# A minibinder against the AbiEi antitoxin C-terminal domain-containing protein

The target is the AbiEi antitoxin C-terminal domain-containing protein from the Parcubacteria group.

Target sequence: MVKKMNPLIVQQKLLESNVAIFSPREFQRIFSTSPLAVSKFIGRYTQKKFFLKLKNGLYCLASIKPSVFVVANKIYQPSYISLESALSFYNIIPEKTYSITSISSKATRSFMAMDQDFSYNKIKKKLFTGYCLIEKNNEKFLIAEPEKALMDYLYYLSRKKTELNDRLDVSHLIKKKIRQWQKLFNDSQIDNLVSKLYDDARAN

Starting binder, 80 residues: MKSETFIEQIARIQFEQVIRNNESKEQAIRQARAWLEFWREELEGDDDDDDDDDDDDDDDDEAYRAVIEAFEKLLKEYEQ

Structure prediction before any mutation:
Amino acid sequence: MVKKMNPLIVQQKLLESNVAIFSPREFQRIFSTSPLAVSKFIGRYTQKKFFLKLKNGLYCLASIKPSVFVVANKIYQPSYISLESALSFYNIIPEKTYSITSISSKATRSFMAMDQDFSYNKIKKKLFTGYCLIEKNNEKFLIAEPEKALMDYLYYLSRKKTELNDRLDVSHLIKKKIRQWQKLFNDSQIDNLVSKLYDDARAN
Amino acid sequence: MKSETFIEQIARIQFEQVIRNNESKEQAIRQARAWLEFWREELEGDDDDDDDDDDDDDDDDEAYRAVIEAFEKLLKEYEQ
């Protein structure tokens, strides 16, 4: 039986089902309705700014936006939050990041959604690891472990794709994990950067 | 002690997002009023639908009035 859809019923159902980001196919499945009805409804209420279009085929409620990390995980896959965004999340750097930075095993790309820049930075497939699922505020997202986020950052710093943040705080990172990552990256430039960071921390 | 209805919870969640997403109180108030207008327009109906409206709108009207009332209450409290 086709259910009658209106914005209030749809919002209620999406919240009850814990669906923060949806595709037209997922919407069709949730409401058990035709593709045409879905297309018309999503189109109408995106125009009315009830839905926010994140990219072709991905939408959310404009009034209840998911966190930028959840959005980042969904826009371009496979990916995990890393680099400056992860460093900021762990308080390894003091700044809030302007761009949401992720690592992917696929081609480097950027997207704009919710007035926010999302960058996806390619890494070798063997280095696409060292991330975990974190739950915060009833949202789940993939993010690099603290030590891996630093290593991903140093990988890009050594290739002059970013600049040194001279306020990096490595004091709470586990050196054993850093050494294990150094072995996997197997890169003398990264090793030199690690050594310099810990020499600078000792000098303080 | 009254429990908050689901509609009242939806209004509260939306209003909290309005406050969080705006840099100033004045911008938050403008966005909150835009949401009130959205819900009021949905309550009144829209004749740009190419399908005829269903005759069983009464329950929808009550729900729309509830979300509007809850949002108005939150906005009045915030403006003070």
């Amino acid at each position: 039986m086709v259910k009658k859809m209106n914005p209030l019923i749809v919002q209620q159902k999406l919240l009850e089902s814990n669906v923060a980001i949806f595709s037209p196919r997922e919407f069709q499945r949730i409401f058990s309705t035709s593709p045409l009805a879905v297309s018309k409804f999503i189109g109408r209420y995106t125009q009315k700014k009830f839905f926010l279009k994140l990219k072709n085929g991905l939408y959310c409620l404009a009034s209840i936006k998911p966190s930028v990390f959840v959005v980042a995980n969904k826009i371009y896959q496979p990916s995990y939050i890393s680099l400056e965004s992860a460093l900021s999340f762990y308080n390894i750097i003091p700044e809030k990041t302007y761009s949401i930075t992720s690592i992917s095993s696929k081609a480097t790309r950027s997207f704009m959604a919710m007035d926010q820049d999302f960058s996806y930075n390619k890494i070798k497939k063997k280095l696409f690891t060292g991330y975990c699922l974190i739950e915060k505020n009833n949202e789940k997202f993939l993010i690099a472990e603290p030590e891996k986020a630093l290593m991903d950052y140093l990988y890009y710093l050594s290739r002059k794709k970013t600049e040194l943040n001279d306020r990096l705080d490595v004091s709470h990172l586990i050196k054993k994990k850093i050494r294990q990552w150094q072995k996997l990256f197997n890169d003398s430039q990264i090793d030199n950067l690690v050594s310099k960071l810990y020499d600078d921390a000792r000098a303080n | 002690m009254k429990s908050e209805t689901f509609i009242e919870q939806i209004a509260r969640i939306q209003f909290e997002q309005v406050i969080r997403n705006n840099e100033s109180k004045e911008q938050a108030i403008r966005q909150a009023r835009a949401w009130l207008e959205f819900w009021r327009e949905e309550l009144e109906g829209d004749d740009d639908d190419d399908d005829d409206d269903d005759d069983d709108d009464d329950d929808d009207d009550e729900a729309y009035r509830a979300v509007i009332e809850a949002f108005e209450k939150l906005l009045k409290e915030y403006e003070q």

Structures and outcomes here are all computed, not measured: they are what a structure prediction model expects, and real binding may differ.

## Round 1: Met1→Gln, Phe6→Met, Ile10→Leu

The Met1→Gln, Phe6→Met, Ile10→Leu variant is predicted to gain affinity for the target, by a clear margin. In the starting design, Ile10 on the binder's first helix packs against target Gln11. Leu10 reaches further, touching Gln11, Gln12 and Leu15, perhaps because its differently branched side chain fills this greasy patch better. Met6, on the same helix, makes looser contact with target Gln12 and Glu16 than Phe6 did, and residue 1 touches nothing in either version. Two loop salt bridges also disappear, from binder Asp46 to target Lys48 and from Asp50 to Lys40. All three substitutions carry forward as the current lead, their separate contributions unresolved.

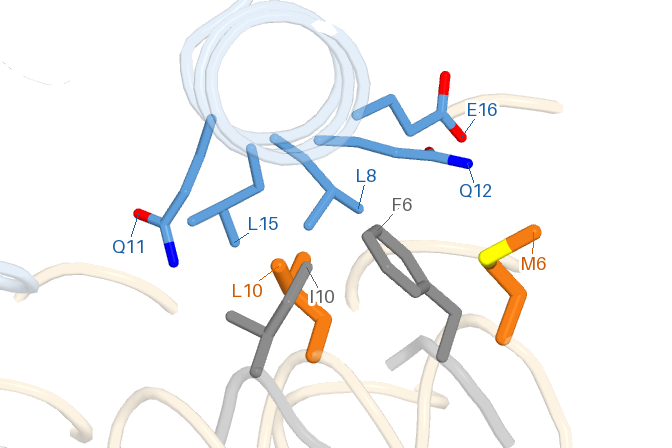
Close-up of Ile10→Leu and Phe6→Met with target residues Leu8, Gln11, Gln12, Leu15 and Glu16; the old side chains are gray, the new ones orange and the target's residues blue. Each close-up shows one of several predicted models, with close polar atoms joined by dashes; only those that persist from model to model count as bonds in the text.

## Round 2: Ser24→Thr, Gly45→Glu, Asp59→Glu

In the Ser24→Thr, Gly45→Glu, Asp59→Glu variant, recognition of the target is predicted to be intact, neither better nor worse overall. Gly45 lies in the loop after the binder's second helix and touches nothing. Glu45 gains modelled salt bridges to target Arg44 and Lys48, a natural match of charges. That brings no visible benefit, possibly because the acidic loop already supplies plenty of negative charge. Residues 24 and 59 stay clear of the target before and after. The current lead is unchanged.

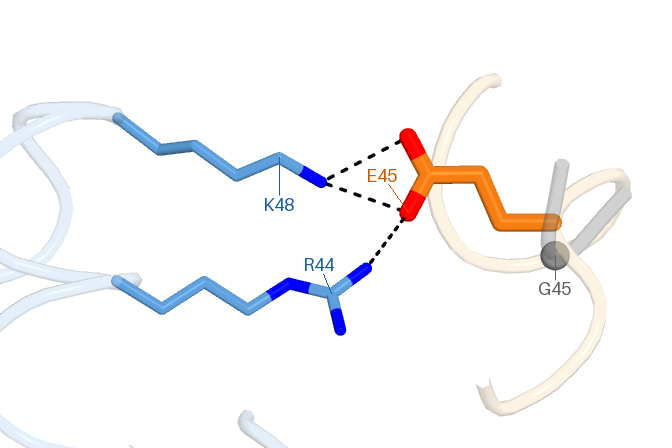
Close-up of Gly45→Glu with target residues Arg44 and Lys48.

## Round 3: Glu42→Ser, Ala63→Asn, Tyr64→His

In terms of binding the target, Glu42→Ser, Ala63→Asn and Tyr64→His together presumably make the binder far inferior to the current lead. Glu42, on helix 2, packs on target Pro7 and Tyr45, hydrogen-bonds to Tyr45 and pairs with Lys48. Tyr64, on helix 3, packs on target Leu8, which Ala63 only grazes. With the substitutions, the model cannot settle on a placement for the binder. Serine is too small to replace Glu42's contacts, and histidine is more polar than tyrosine beside a leucine; either could contribute. The lead stays as it was.

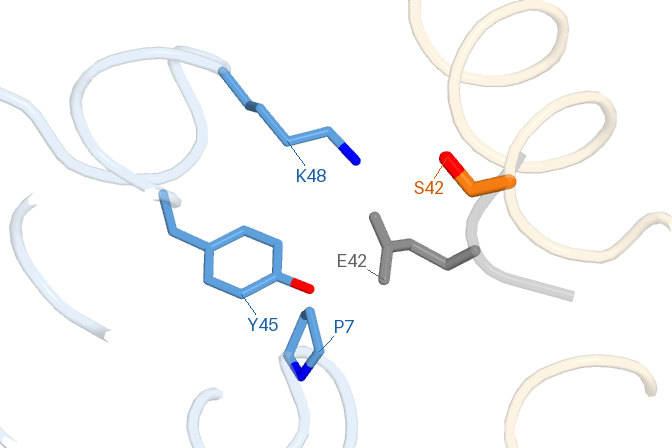
Close-up of Glu42→Ser, laid onto the earlier design's pose, with target residues Pro7, Tyr45 and Lys48.

## Round 4: Glu42→Met, Asp51→Gln, Asp60→Gly

For Glu42→Met, Asp51→Gln and Asp60→Gly, the predicted effect is neutral for binding. Met42 gives up the hydrogen bond to target Tyr45 and the salt bridge to Lys48, yet still packs on Pro7 and Tyr45. Its greasy bulk may make up for the lost polar contacts. In the loop, Gln51 rests against target Lys4, where Asp51 formed a salt bridge. On helix 3, Gly60 drops a faint contact with target Asn6. The lead keeps its original residues at all three positions.

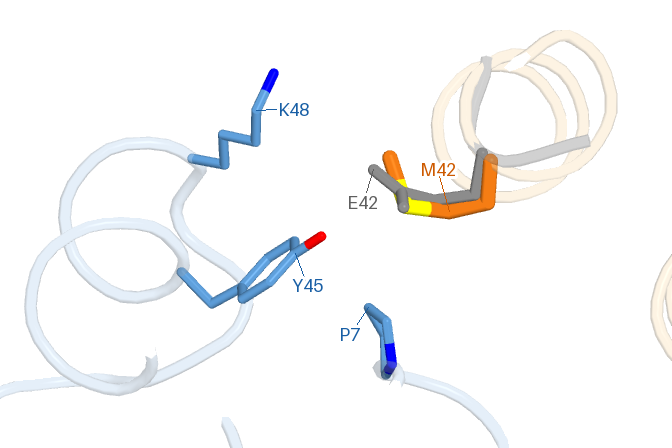
Close-up of Glu42→Met with target residues Pro7, Tyr45 and Lys48.

## Round 5: Phe38→Asp, Ala63→Arg, Tyr64→Phe

If Phe38→Asp, Ala63→Arg and Tyr64→Phe are introduced, the predicted verdict for binding is severe impairment. Phe38, on helix 2, packs against target Pro7, Tyr45, Lys48 and Phe50. Aspartate is small and charged, a likely poor substitute among those rings, even with a lysine nearby. On helix 3, Ala63 and Tyr64 both lie near target Leu8, so the bulky, charged Arg63 could also intrude. No reliable bound arrangement emerges, and the substitutions are not carried forward.

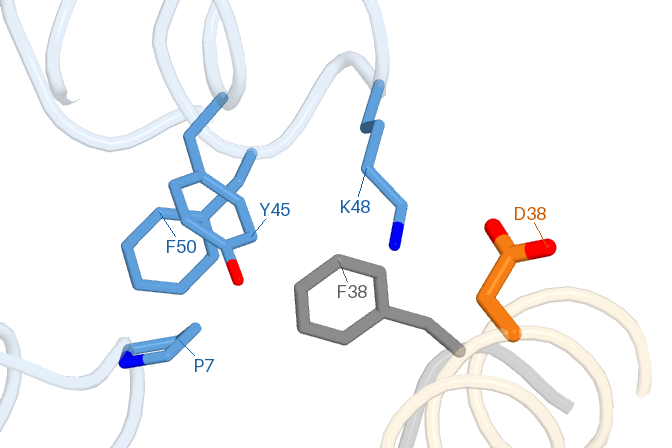
Close-up of Phe38→Asp, laid onto the earlier design's pose, with target residues Pro7, Tyr45, Lys48 and Phe50.

## Round 6: Phe38→Asp, Tyr64→Gln, Val67→Ile

Phe38→Asp, Tyr64→Gln and Val67→Ile together seem to diminish predicted affinity drastically. Once more, the aromatic side chain facing target Pro7, Tyr45, Lys48 and Phe50 gives way to a small acid. Tyr64 and Val67, both on helix 3, pack on target Leu8 in the lead; glutamine offers that leucine a more polar partner, while isoleucine stays hydrophobic. The modelled complex loses its definition. Aspartate at 38 is the common thread with the previous round, though neither round tests it alone. The lead holds.

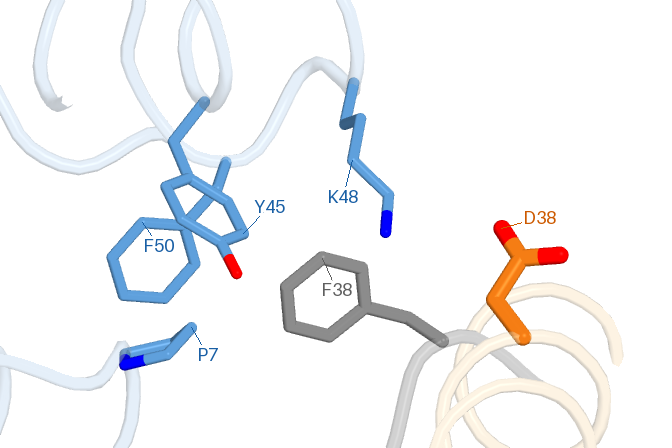
Close-up of Phe38→Asp, laid onto the earlier design's pose, with target residues Pro7, Tyr45, Lys48 and Phe50.

## Round 7: Gln17→Glu, Phe38→Tyr, Asp47→Arg

The Gln17→Glu, Phe38→Tyr, Asp47→Arg variant is predicted to lose much of its affinity for the target. Tyrosine keeps the aromatic ring at 38 but adds a polar hydroxyl, which may be unwelcome against target Pro7 and Phe50. Gln17, on helix 1, packs on target Ile64, and glutamate would put a charge there. Asp47, in the loop, has no steady contact to lose. The model offers no dependable pose to separate these possibilities, and the lead is retained.

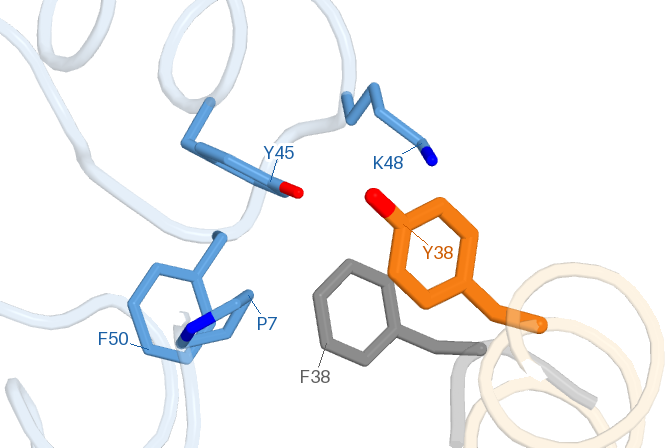
Close-up of Phe38→Tyr, laid onto the earlier design's pose, with target residues Pro7, Tyr45, Lys48 and Phe50.

## Round 8: Met6→Phe, Gln14→Ser, Ala63→Gly

In the Met6→Phe, Gln14→Ser, Ala63→Gly variant, recognition of the target is predicted to be much poorer. Phe6 restores the starting residue near target Gln12 and Glu16, and the starting design did have a defined interface with it. Gln14, on helix 1, packs on target Ser63; serine is shorter and may not reach. Glycine at 63, near target Leu8, could loosen helix 3. The placement becomes uncertain, so the cause remains shared. None of the three enters the lead.

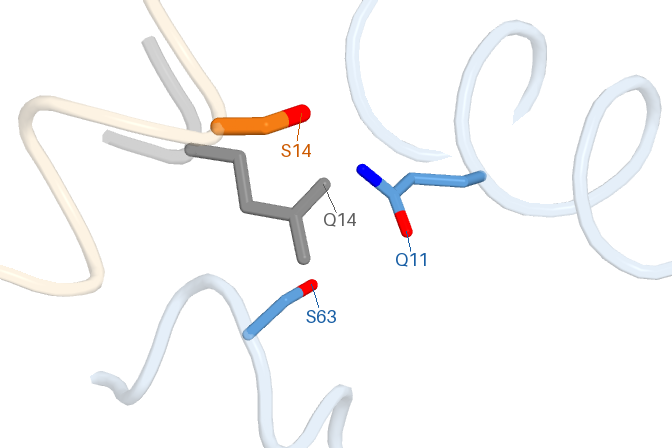
Close-up of Gln14→Ser, laid onto the earlier design's pose, with target residues Gln11 and Ser63.

## Round 9: Ile7→Leu, Gln17→His, Phe38→Gln

In terms of binding the target, Ile7→Leu, Gln17→His and Phe38→Gln presumably make the binder far inferior to the current lead. Glutamine at 38 has neither the ring nor the greasiness of phenylalanine, a plausible loss beside target Pro7, Tyr45, Lys48 and Phe50. On helix 1, Gln17 packs on target Ile64, while Ile7 only brushes Leu8. The new contacts cannot be read with any assurance. The lead remains in place.

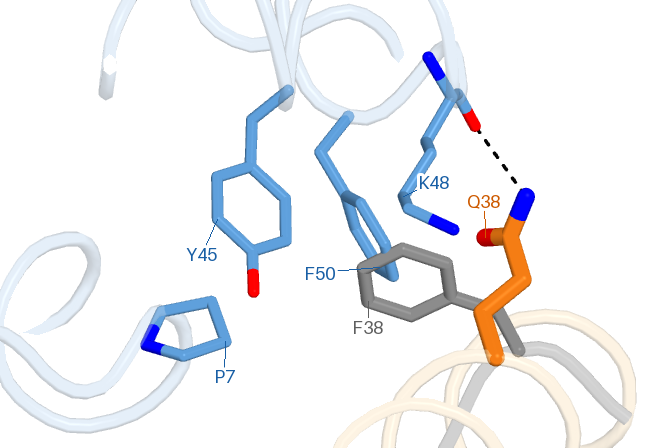
Close-up of Phe38→Gln with target residues Pro7, Tyr45, Lys48 and Phe50.

## Round 10: Phe38→Leu, Glu42→Asp, Asp47→Gly

For Phe38→Leu, Glu42→Asp and Asp47→Gly, the predicted effect is strongly unfavorable for binding. Leucine is hydrophobic but lacks a ring, so greasiness alone may not satisfy the site formed by target Pro7, Tyr45, Lys48 and Phe50. Aspartate at 42 keeps the charge on a shorter side chain, which may strain the links to target Tyr45 and Lys48. Residue 47 has no steady contact in the lead. With no trustworthy pose, 38 and 42 share suspicion, and the lead stands.

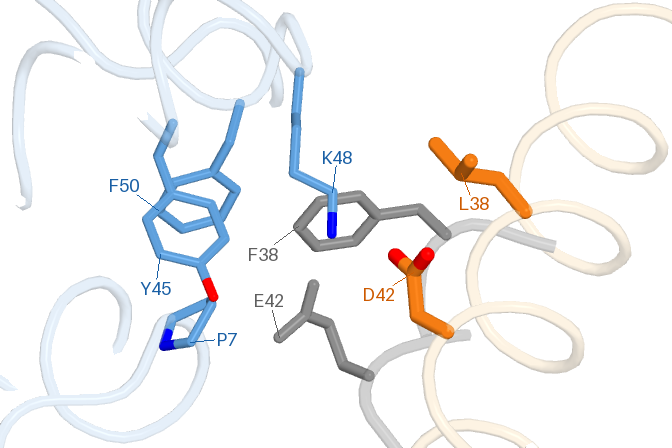
Close-up of Glu42→Asp and Phe38→Leu, laid onto the earlier design's pose, with target residues Pro7, Tyr45, Lys48 and Phe50.

## Round 11: Gln17→Asp, Asn21→Asp, Asp60→Gly

If Gln17→Asp, Asn21→Asp and Asp60→Gly are introduced, the predicted verdict for binding is severe impairment. Here Phe38 is untouched, and Asp60→Gly was already tolerated in Round 4's combination. Attention therefore shifts to helix 1, where Gln17 packs on target Ile64 and Asn21 grazes Lys65. A charge against the isoleucine is a plausible cost, although the nearby lysine might have welcomed an acid; the contacts do not settle it. The lead is unchanged.

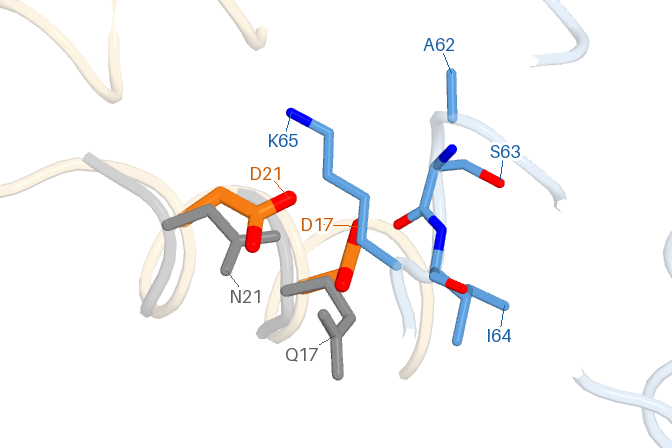
Close-up of Gln17→Asp and Asn21→Asp, laid onto the earlier design's pose, with target residues Ala62, Ser63, Ile64 and Lys65.

## Round 12: Phe38→Trp, Asp47→Ser, Tyr64→His

Phe38→Trp, Asp47→Ser and Tyr64→His together seem to diminish predicted affinity greatly. Tryptophan is aromatic but larger than phenylalanine, and may be too big for the space beside target Pro7, Tyr45, Lys48 and Phe50. Histidine at 64 again replaces the tyrosine that packs on target Leu8, as in Round 3, so it is an equally open suspect. Residue 47 touches nothing steadily in the lead. The interface cannot be resolved, and the lead carries on.

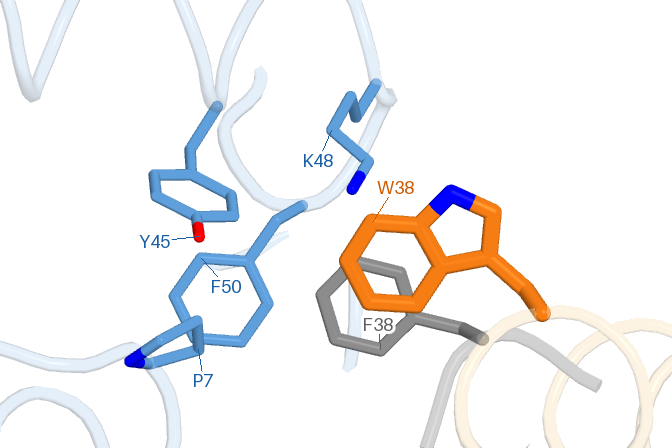
Close-up of Phe38→Trp, laid onto the earlier design's pose, with target residues Pro7, Tyr45, Lys48 and Phe50.

## Round 13: Ile13→Leu, Phe38→Asn, Glu42→Asp

The Ile13→Leu, Phe38→Asn, Glu42→Asp variant is predicted to lose a great deal of affinity for the target. Asparagine is small and polar, an unlikely stand-in for the ring that packs on target Pro7, Tyr45, Lys48 and Phe50. Asp42 shortens the neighboring acid again, and Ile13→Leu reshapes the helix 1 contact with target Ile64. The model finds no convincing arrangement, leaving the blame undivided and the lead intact.

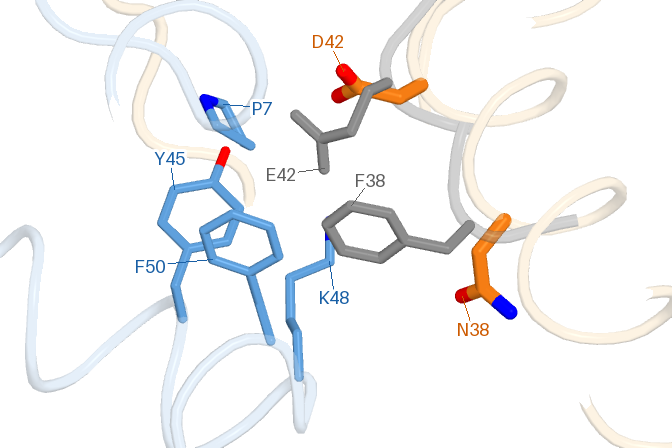
Close-up of Phe38→Asn and Glu42→Asp, laid onto the earlier design's pose, with target residues Pro7, Tyr45, Lys48 and Phe50.

## Round 14: Gln17→Ile, Phe38→Gln, Asp48→Gly

In the Gln17→Ile, Phe38→Gln, Asp48→Gly variant, recognition of the target is predicted to be far poorer. Isoleucine at 17 should suit target Ile64 on greasiness alone, so Phe38→Gln, with its loss of an aromatic ring, looks the likelier problem. Binder Asp48, in the loop, has no steady contact in the lead. The binder's position is again ill-defined, and the lead is kept.

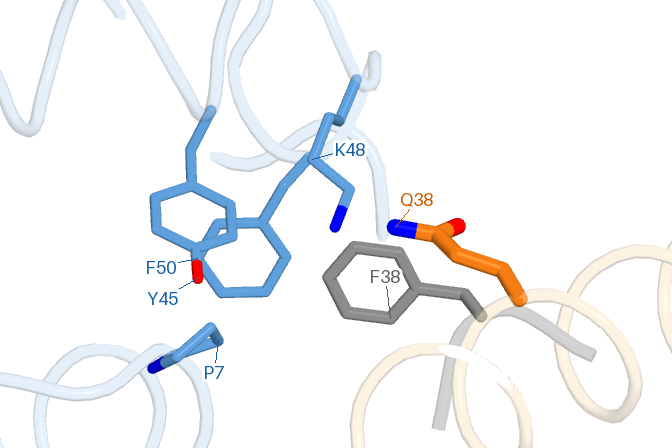
Close-up of Phe38→Gln, laid onto the earlier design's pose, with target residues Pro7, Tyr45, Lys48 and Phe50.

## Round 15: Gln17→Asn, Asp59→Glu, Glu62→Lys

In terms of binding the target, Gln17→Asn, Asp59→Glu and Glu62→Lys presumably make the binder far superior to the current lead. Asn17 still packs on target Ile64 and adds a modelled hydrogen bond from its side chain to the backbone of Lys65. Binder Gln14 now packs on Ile64 too. A shorter, uncharged amide may simply fit better here. Residues 59 and 62, on helix 3, have no steady contact before or after, so any contribution from them is not visible at the interface. All three substitutions join the lead.

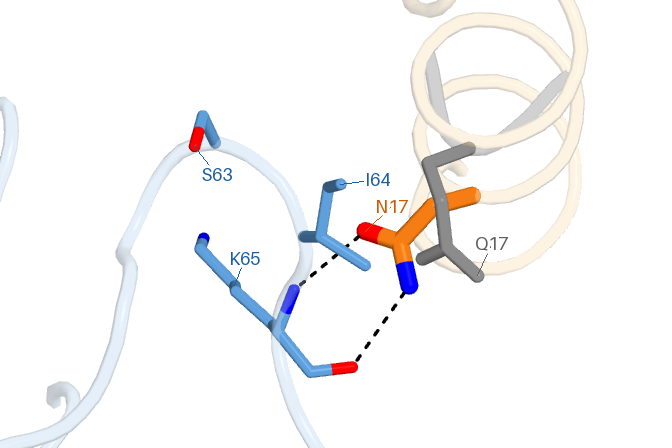
Close-up of Gln17→Asn with target residues Ser63, Ile64 and Lys65.

## Round 16: Trp39→Phe, Asp57→Ala, Val67→Ala

For Trp39→Phe, Asp57→Ala and Val67→Ala, the predicted effect is strongly unfavorable for binding. Trp39, on helix 2, packs across target Pro7, Leu8, Gln11 and Phe50; phenylalanine is aromatic but smaller. Val67, on helix 3, packs on target Leu8, and alanine offers less surface. Both changes shrink the contact around Leu8, a reasonable though unproven explanation. Asp57 touches nothing steadily. A clear pose is lost, and the lead stays put.

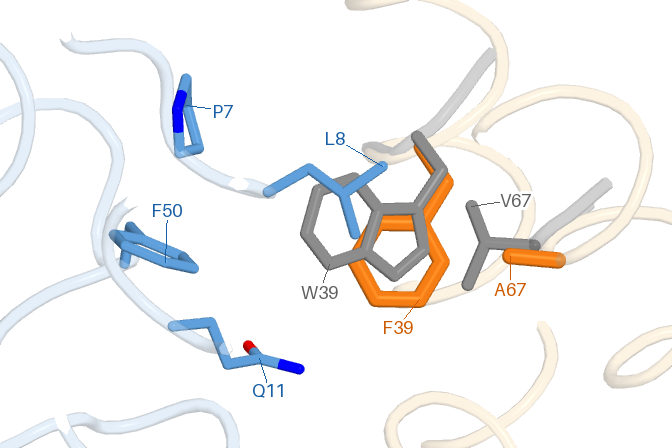
Close-up of Trp39→Phe and Val67→Ala, laid onto the earlier design's pose, with target residues Pro7, Leu8, Gln11 and Phe50.

## Round 17: Leu10→Val, Glu69→Ala, Glu79→Gln

If Leu10→Val, Glu69→Ala and Glu79→Gln are introduced, the predicted verdict for binding is severe impairment. This time the contacts remain readable. Val10 still packs on target Leu8, Gln11 and Gln12 but no longer on Leu15, as might follow from its shorter side chain. Elsewhere, Gln14 loses Ile64, Asn17 loses its hydrogen bond to the Lys65 backbone, and Trp39 loses Gln11; Met6 gains packing on Gln12. Residues 69 and 79 make no steady contact in either version. The lead is not altered.

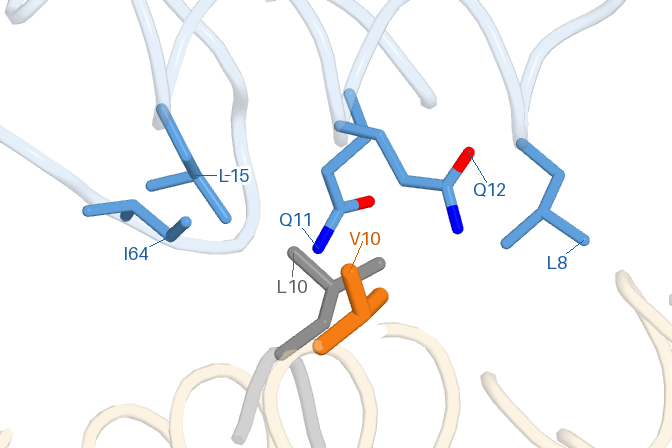
Close-up of Leu10→Val with target residues Leu8, Gln11, Gln12, Leu15 and Ile64.

## Round 18: Leu10→Val, Ile19→Val, Asp52→Ser

Leu10→Val, Ile19→Val and Asp52→Ser together seem to diminish predicted affinity sharply. Val10 keeps target Gln11 and Gln12 but loses both Leu8 and Leu15, consistent with a smaller hydrophobic side chain. The same losses at Gln14, Asn17 and Trp39 recur, while Met6 gains packing on Glu16. Residues 19 and 52 have no steady contact before or after. Leu10→Val is the substitution shared with Round 17, which strengthens the case against it without isolating it. The lead is retained.

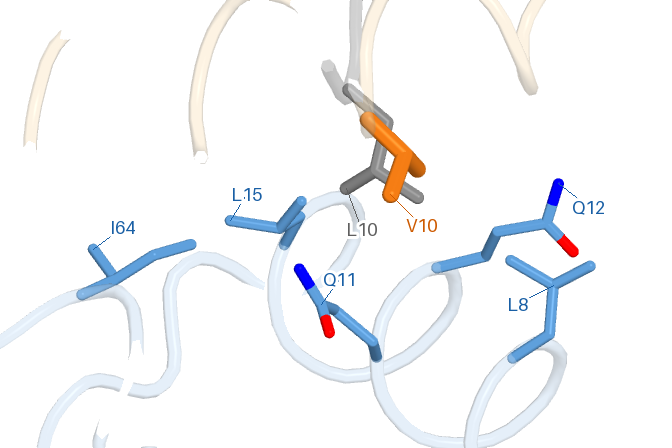
Close-up of Leu10→Val with target residues Leu8, Gln11, Gln12, Leu15 and Ile64.

## The final design

The best design overall is the Round 15 variant, predicted to bind far better than the starting design. It carries Met1→Gln, Phe6→Met, Ile10→Leu, Gln17→Asn, Asp59→Glu and Glu62→Lys.

Final binder: QKSETMIEQLARIQFENVIRNNESKEQAIRQARAWLEFWREELEGDDDDDDDDDDDDDEDDKAYRAVIEAFEKLLKEYEQ

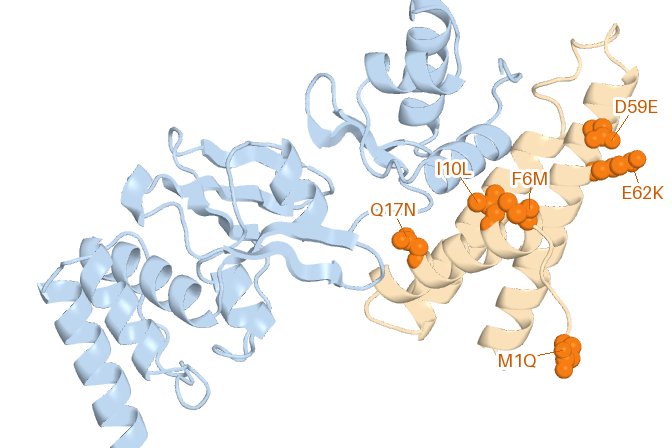
The whole final complex, target pale blue and binder pale orange, with the side chains that differ from the start as orange spheres.

## What this target wants from a binder

The predictions favor a greasy, well-filled core flanked by selective polar contacts. At its center, binder Phe38 meets target Pro7, Tyr45, Lys48 and Phe50. Every combination replacing it fares far worse, whether with acid, amide, leucine, tyrosine or tryptophan. Keeping phenylalanine is the safest reading, though 38 never changes alone.

Around target Leu8, the predictions favor keeping Trp39, Tyr64 and Val67; smaller or more polar replacements appear only in failing combinations. Leucine is preferred at 10, where it also reaches Gln11, Gln12 and Leu15. Valine there accompanies two large predicted losses.

At 17, asparagine is the favored choice, packing on target Ile64 and bonding to the Lys65 backbone. Acids at 17 are best avoided, with the caution that their partners changed too. Gln14 supports the same patch and is worth keeping.

Position 42 needs reach and packing against Pro7 and Tyr45. Glutamate adds polar links to Tyr45 and Lys48, yet methionine is tolerated, so the charge seems dispensable. Serine and aspartate, both shorter, occur only in poor combinations.

Finally, acidic loop residues can pair with target Arg44 and Lys48, but adding another such pair brought no predicted gain. Effort is better spent on preserving the packed core than on piling up more charge.